Editing a minibinder against SecB

The starting design, a 64-residue minibinder, lay with its first strand paired along a strand of its target, the preprotein translocase subunit SecB from Halanaerobium. All structures and effects on binding were computed, and none was measured.

Target sequence: METINFKDSIIELKNVEYKNIGISQDIIDDIEKDKEFSIEMKTEDNYKIQELNENHVTLEYKRKKYFIPESFYEIEIIVTINYNLECEDPDLDEVKEDIDKNKKQLLLPASTQASLLIAQLTNVDTNKIPDFDPPFYKG

Starting binder sequence: EDVDVFFESVATIKFNKKKKRAKIEFDDGKVKYEFDADGGSVVDEAPDPAFRFLALILLRLLNN

Here is the predicted structure of the unmutated complex.
């Protein structure tokens, strides 16, 4: 069967939300008591296929980064990445399967932009020490 | 809309103000870093710079 090629990516920033949370009262209370405290930083990456036809695929990528307990900041970034399909009369179900199998590679340009933007946002807000994420932590 | 999490990364950050240290655990505890208040590593392995900067940010916010 003919191999499906995804070509000529075009990236568009669709939304940026930044919430300055500050330091939670629970953390402040622990600091006042000289306690050890714990916080979780979560980075969530997801996508959906926004448009798919015989010539074109649009993937919508979303990154959300936040802390538990709620602290410091919460960031949400939405980026779309557009590919041309180089395949004569493609089977759209096979295209969806190829996207799922190759999602990290196909989304890498979008996740890279998200990481750069997070570094810029946190550099301004967190006293000039940016949060440098890799494109994907386990990738 | 339909939002499926396809990749989640969780780092647990433990702070000790009295010792002026931060410990970062990642990948279900398989990766561990420890930093002093000046951002120097107190373990042998070279840490991922992203976690070092995060620890420094948090330590400075807590010390100021």
């Amino acid at each position: 069967m003919e191999t499906i090629n995804f070509k000529d990516s075009i990236i568009e920033l669709k939304n940026v939300e930044y919430k300055n949370i500050g330091i939670s009262q629970d953390i402040i209370d622990d600091i006042e008591k000289d306690k050890e405290f714990s916080i979780e930083m979560k980075t969530e990456d997801n996508y959906k296929i926004q448009e798919l036809n015989e010539n074109h695929v649009t993937l919508e990528y979303k990154r959300k980064k936040y802390f538990i307990p709620e602290s410091f900041y919460e960031i949400e970034i939405i980026v779309t990445i557009n590919y041309n399909l180089e395949c004569e009369d493609p089977d759209l179900d096979e295209v969806k399967e190829d996207i799922d199998k190759n999602k990290k590679q196909l989304l890498l340009p979008a996740s890279t932009q998200a990481s750069l933007l997070i570094a810029q946002l946190t550099n301004v807000d967190t006293n000039k020490i940016p949060d440098f994420d890799p494109p994907f932590y386990k990738g | 809309e339909d939002v499926d999490v396809f990749f989640e990364s969780v780092a647990t950050i433990k702070f000790n103000k009295k010792k002026k240290r931060a410990k970062i655990e990642f990948d279900d505890g398989k990766v561990k870093y420890e930093f002093d208040a000046d951002g120097g590593s107190v373990v042998d392995e070279a840490p991922d710079p992203a976690f070092r900067f995060l620890a420094l940010i948090l330590l400075r916010l807590l010390n100021n």

Backbone hydrogen bonds joined the binder's strand, from Phe6 to Phe15, to the target's, from Asp45 back to Phe37. Below, target residues are marked as such, and all others are the binder's. Each variant was built on the best design so far, the incumbent, and compared with it.

The first variant put histidine in place of Phe6, methionine in place of Ile57 and tryptophan in place of Arg60. Only Phe6 had steady contacts, including target Tyr47, Leu107 and Phe136. Predicted binding was essentially unchanged, and the incumbent stayed. The variant's placement was uncertain, making this weak evidence of tolerance.

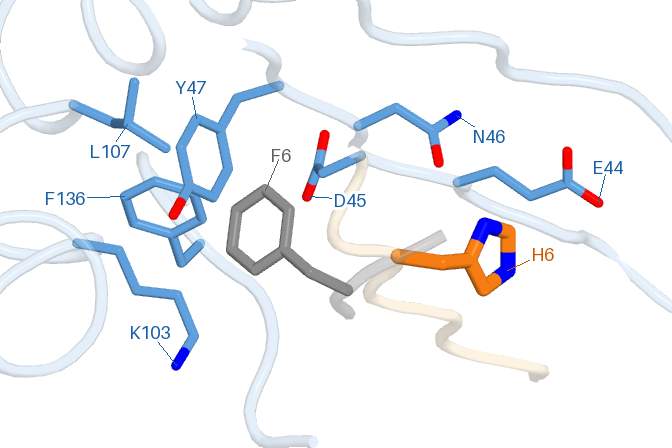
Histidine (orange) in place of Phe6 (gray), with target Tyr47, Leu107 and Phe136 (blue). Each close-up shows one of several predicted models, with close polar atoms joined by dashes; a bond that most other predictions lack is treated as absent in the text.

Next came leucine for Phe6, asparagine for Phe15 and lysine for Leu58. Phe15 had rested on target Phe37, while Leu58 had no steady partner. A predicted loss followed, with no reliable structure. Removing aromatic rings from both ends of the strand may have loosened it.

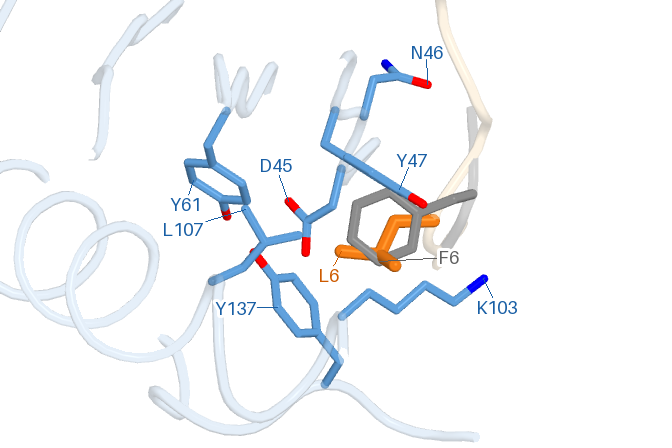
Leucine in place of Phe6, with target Tyr47 and Leu107.

Asparagine replaced Asp4, threonine Ala50 and leucine Phe53, which had grazed target Asn46, Tyr137 and Ile129, respectively. The result was a predicted loss. No dependable pose emerged, and those faint contacts did not explain it.

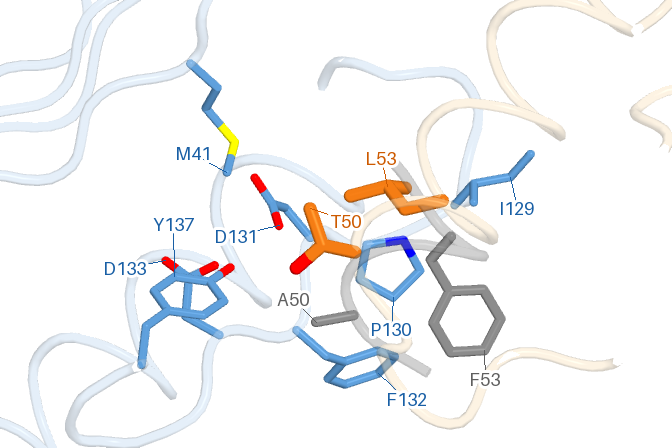
Leucine for Phe53 and threonine for Ala50, overlaid on the earlier pose, with target Ile129 and Tyr137.

The fourth variant had asparagine in place of Ala11, arginine in place of Lys17 and histidine in place of Ile57. Ala11 had paired with target Met41, Lys17 had brushed target Asp34, and Ile57 had no lasting contact. This too gave a predicted loss, and an uncertain pose left the cause open.

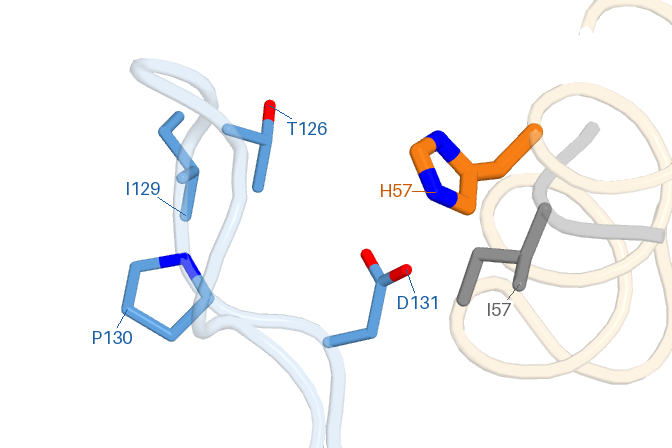
Histidine in place of Ile57, with target Thr126 and Ile129.

Tyrosines then replaced Asp2 and Ala11, and histidine replaced Phe53. Asp2 had only skimmed target Lys48, Ala11 offered backbone pairing, and Phe53 lay loosely by target Pro130. A predicted gain made this the incumbent. Tyr2 packed against target Tyr47 and Lys48 and hydrogen-bonded to target Glu60. Tyr11 covered target Met41 and bonded to the backbone of target Gly139, while His53 bonded to target Thr126. Any of these fuller contacts could have helped.

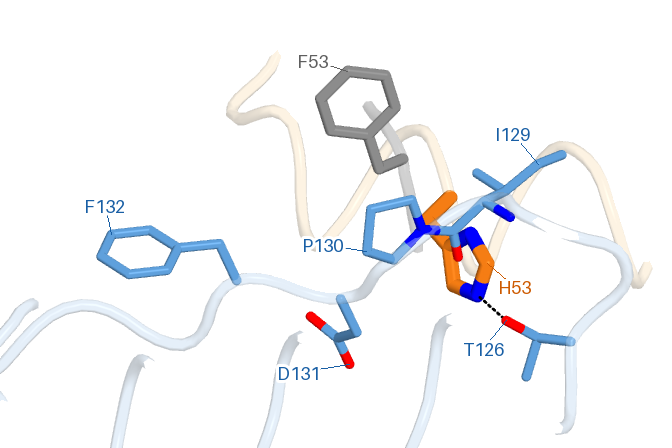
Histidine in place of Phe53, with target Thr126 and Asp131.

A single edit put alanine in place of Ser9, which had paired with target Thr43 and hydrogen-bonded to the backbone of target Tyr137. It brought a predicted gain and was kept. Ala9 preserved the pairing and packed against target Tyr137. Several hydrogen bonds disappeared, including that from Tyr11 to target Gly139, so packing here was probably worth more than the serine hydroxyl.

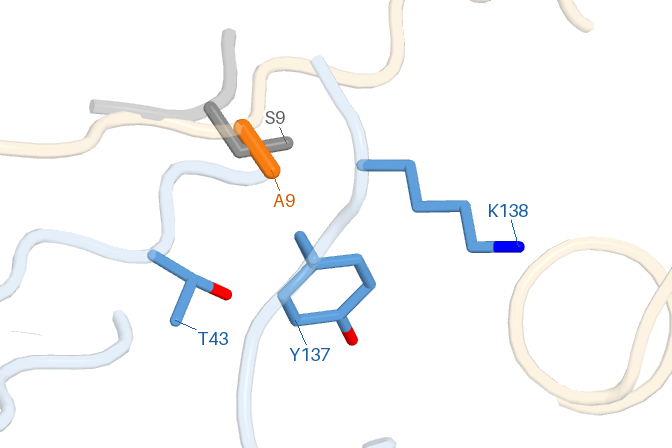
Alanine in place of Ser9, with target Thr43 and Tyr137.

The seventh variant carried aspartate for Phe6, lysine for Ala9 and threonine for Val10, which had lain against target Glu40 and Lys42. It showed a predicted loss. Lys9 and Thr10 retained their predecessors' contacts, but Asp6 traded backbone pairing and broad packing for a salt bridge to target Lys103. An ion pair probably could not repay the loss of a well-packed ring.

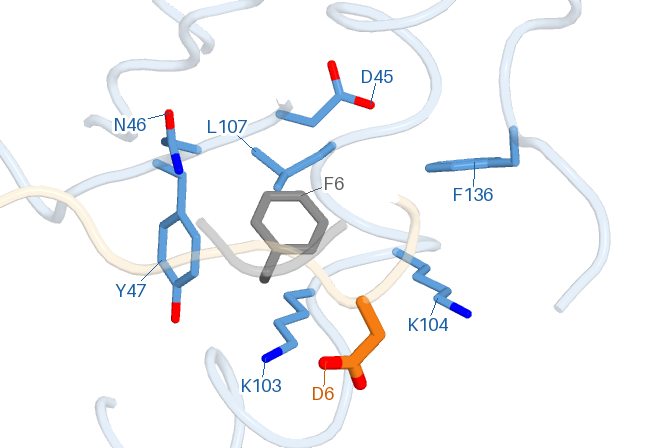
Aspartate in place of Phe6, with target Lys103 and Leu107.

Tyrosine was tried in place of Phe6, with serine for Asn16 and glutamine for Leu61. Asn16 had lightly touched target Glu36, and Leu61 had packed against target Ile23 and Ile31. The predicted loss was large, and the binder could not be placed reliably. Polar groups may have been unwelcome at either hydrophobic site.

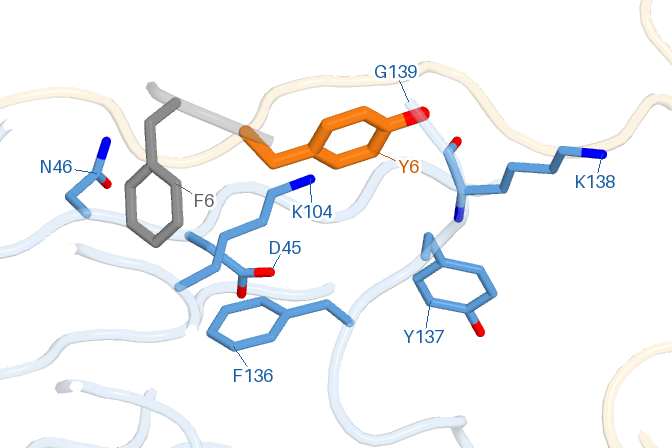
Tyrosine in place of Phe6, with target Asp45 and Phe136.

Glutamine then replaced Glu1, lysine Ala9 and alanine Ile13. Glu1 had grazed target Lys48, while Ala9 and Ile13 had packed against target Tyr137 and Ile39, respectively. With a large predicted gain, this became the incumbent. Gln1 and Lys9 made the same contacts as before, and Ala13 kept only its backbone pairing. Elsewhere, Phe6 reached target Tyr61, His53 met target Ile129, and Lys18 formed a salt bridge with target Asp34. The binder may have settled differently, though no single edit could be credited.

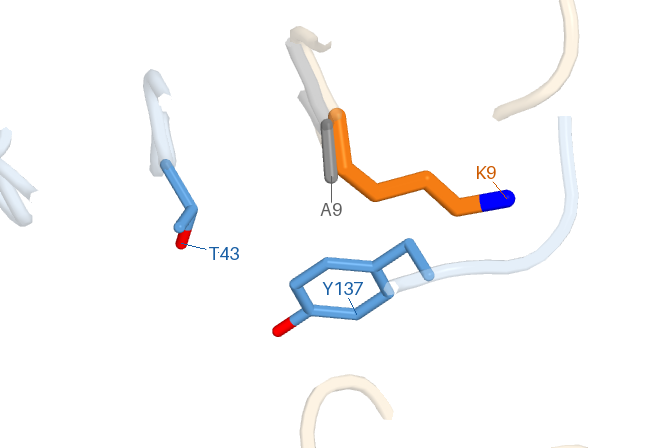
Lysine in place of Ala9, with target Thr43 and Tyr137.

Arginine went in place of Ala50, a helix residue resting on target Tyr137. This edit alone caused a large predicted loss. Arg50 hydrogen-bonded to that tyrosine and touched target Asp133, but the Lys18 salt bridge vanished and Ile57 left target Thr126. The long side chain probably made its local contacts at the expense of the wider fit.

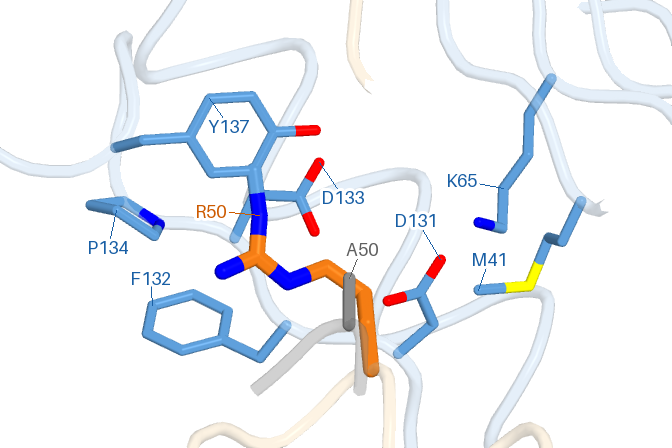
Arginine in place of Ala50, with target Asp133 and Tyr137.

The eleventh variant had tyrosine for Val3, histidine for Lys18 and arginine for Pro49, whose partners had been target Tyr47, Asp34 and Phe132, respectively. A large predicted loss resulted. Tyr3 gained packing and a hydrogen bond to target Glu60, and Arg49 still met target Phe132, but His18 lacked the salt bridge. Losing that bridge, or the rigid proline early in the helix, may have outweighed the additions.

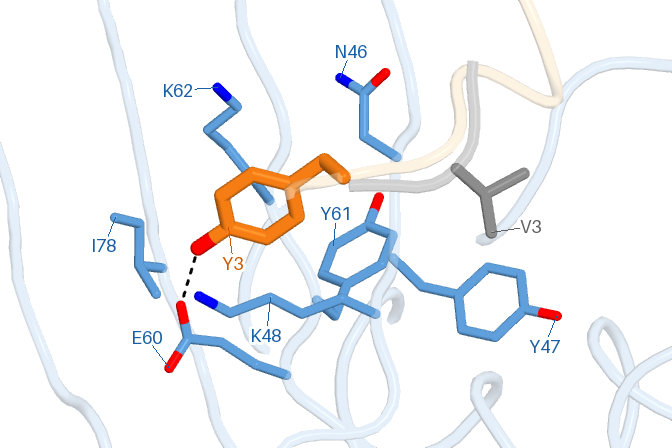
Tyrosine in place of Val3, with target Tyr47 and Glu60.

Leucines replaced Val3 and Phe7, which had touched target Tyr47 and Asp45, and glutamate replaced Lys9 beside target Tyr137. The outcome was a predicted loss. Leu3 lost steady contact, Leu7 added partners including target Phe136, and Glu9 kept the lysine's contacts. The detached loop residue or the reversed charge might have been responsible.

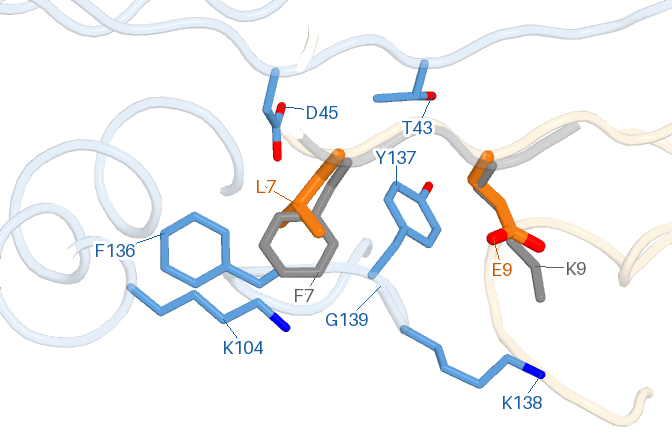
Leucine for Phe7 and glutamate for Lys9, with target Asp45, Phe136 and Tyr137.

Next came methionine for Gln1, near target Lys48, serine for Ala13, paired with target Ile39, and leucine for Ala50, against target Tyr137. Together they produced a large predicted loss. Ser13 added a hydrogen bond to its partner's backbone, and Leu50 reached target Met41. Bulk at position 50 was again a suspect, although the serine could have contributed.

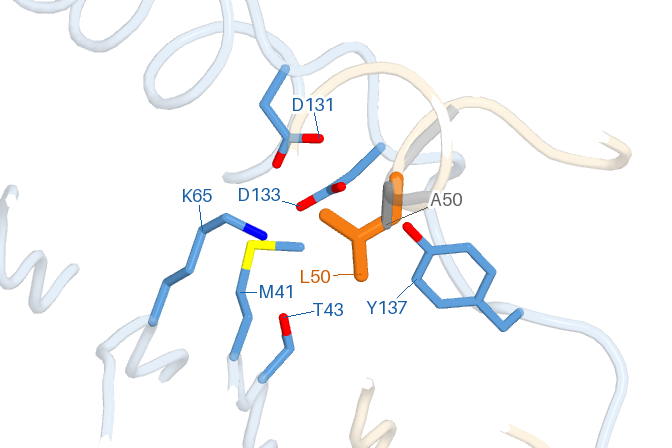
Leucine in place of Ala50, with target Met41 and Tyr137.

Threonine was tested alone in place of Val10, beside target Glu40 and Lys42. The prediction hardly moved, and valine stayed. Similar in shape, threonine kept the packing and hydrogen-bonded to target Lys42, while Glu8 lost its salt bridge to that lysine. The two changes plausibly cancelled.

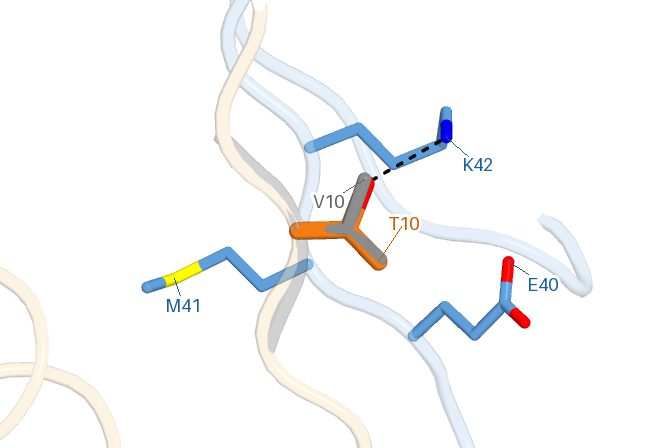
Threonine in place of Val10, with target Glu40 and Lys42.

The fifteenth variant put leucine in place of Lys14, aspartate in place of Phe15 and phenylalanine in place of Lys17. Lys14 had lain on target Glu36 and Ser38, and Phe15 on target Ile31 and Phe37, while Lys17 made little contact. There was a large predicted loss and no trustworthy pose. A carboxylate on that hydrophobic patch was a likely cause, since shedding its water is costly.

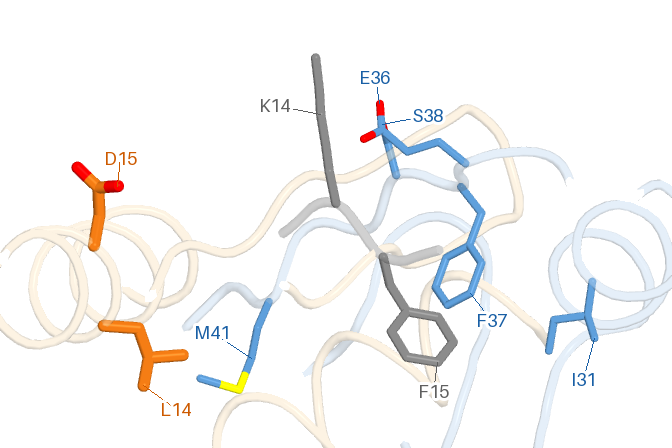
Aspartate for Phe15 and leucine for Lys14, overlaid on the earlier pose, with target Ile31, Glu36 and Phe37.

Lysine replaced Tyr2, and aspartates replaced Glu8 and Ala13. Tyr2 had packed against target Tyr47 and Lys48, Glu8 had bridged to target Lys42, and Ala13 had paired with target Ile39. Again the predicted loss was large and the pose uncertain. Repulsion from target Lys48 or a charge beside the nonpolar target Ile39 may have contributed.

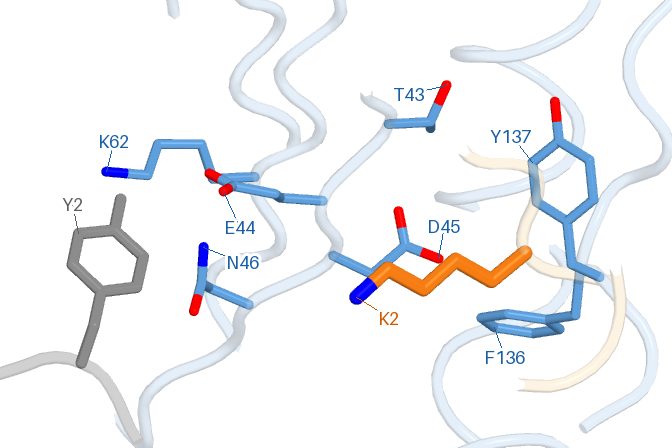
Lysine for Tyr2, overlaid on the earlier pose, with target Asn46 and Lys62.

Another variant combined glutamate for Gln1, leucine for Tyr2 and glutamine for Lys9, changing the residues beside target Tyr47, Lys48 and Tyr137. Neither gain nor loss was predicted, so the incumbent stood. Leu2 made no steady contact, while Gln9 matched the lysine's contacts. Apparently neither the ring at position 2 nor the positive charge at position 9 was essential.

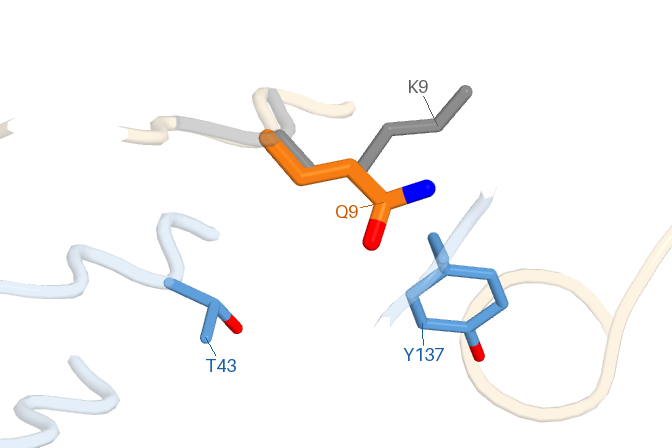
Glutamine in place of Lys9, with target Thr43 and Tyr137.

Asparagine went in place of Glu8, tryptophan in place of Ala50 and valine in place of Leu61. Glu8 and Ala50 had engaged target Lys42 and Tyr137, and Leu61 target Ile23 and Phe72. This variant suffered a large predicted loss. Val61 kept its partners and Trp50 reached target Pro134, but Asn8 lacked the salt bridge, and Phe6 withdrew from target Asn46, Tyr47 and Tyr61. The bulky tryptophan may have shifted the binder.

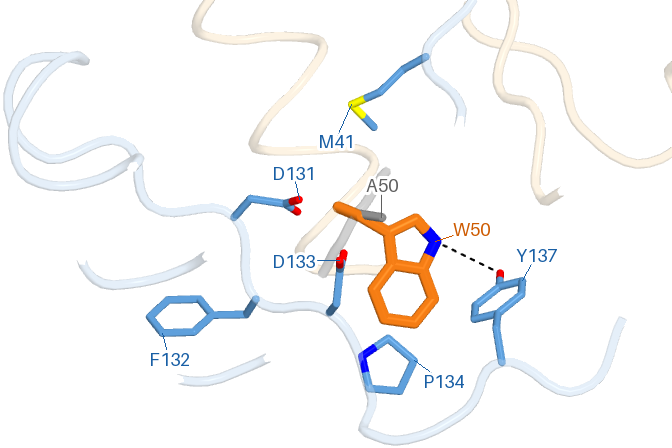
Tryptophan in place of Ala50, with target Pro134 and Tyr137.

The best design overall was the ninth variant, carrying Gln1, Tyr2, Lys9, Tyr11, Ala13 and His53. It showed a large predicted gain over the start, and its interface was modelled with confidence.

Final binder sequence: QYVDVFFEKVYTAKFNKKKKRAKIEFDDGKVKYEFDADGGSVVDEAPDPAFRHLALILLRLLNN

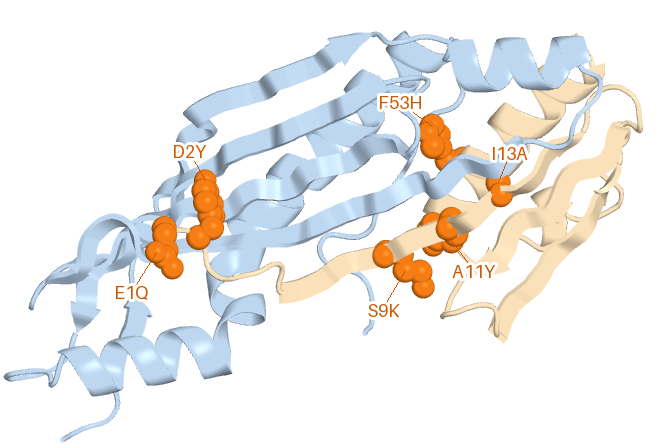
The final complex, with the target pale blue, the binder pale orange and side chains that differ from the start as orange spheres.

The predictions favored a binder strand paired along target Phe37 to Asp45, with a phenylalanine at each end: Phe6 among target Tyr47, Tyr61, Leu107 and Phe136, and Phe15 on target Ile31 and Phe37. Between them, position 9 suited a side chain that packed against target Tyr137, such as alanine, lysine or glutamine, and position 10 accepted valine or threonine. Tyr11, Ala13 and the hydrogen-bonding His53 belonged to favored combinations, though none was tested alone. Glu8 and Lys18 supplied salt bridges to target Lys42 and Asp34, while the helix laid nonpolar Leu54, Ile57 and Leu61 against the target and kept a small alanine at position 50. The predictions argued against bulk at that position and, less directly, against acidic residues at positions 6, 13 and 15 or giving up the Lys18 salt bridge.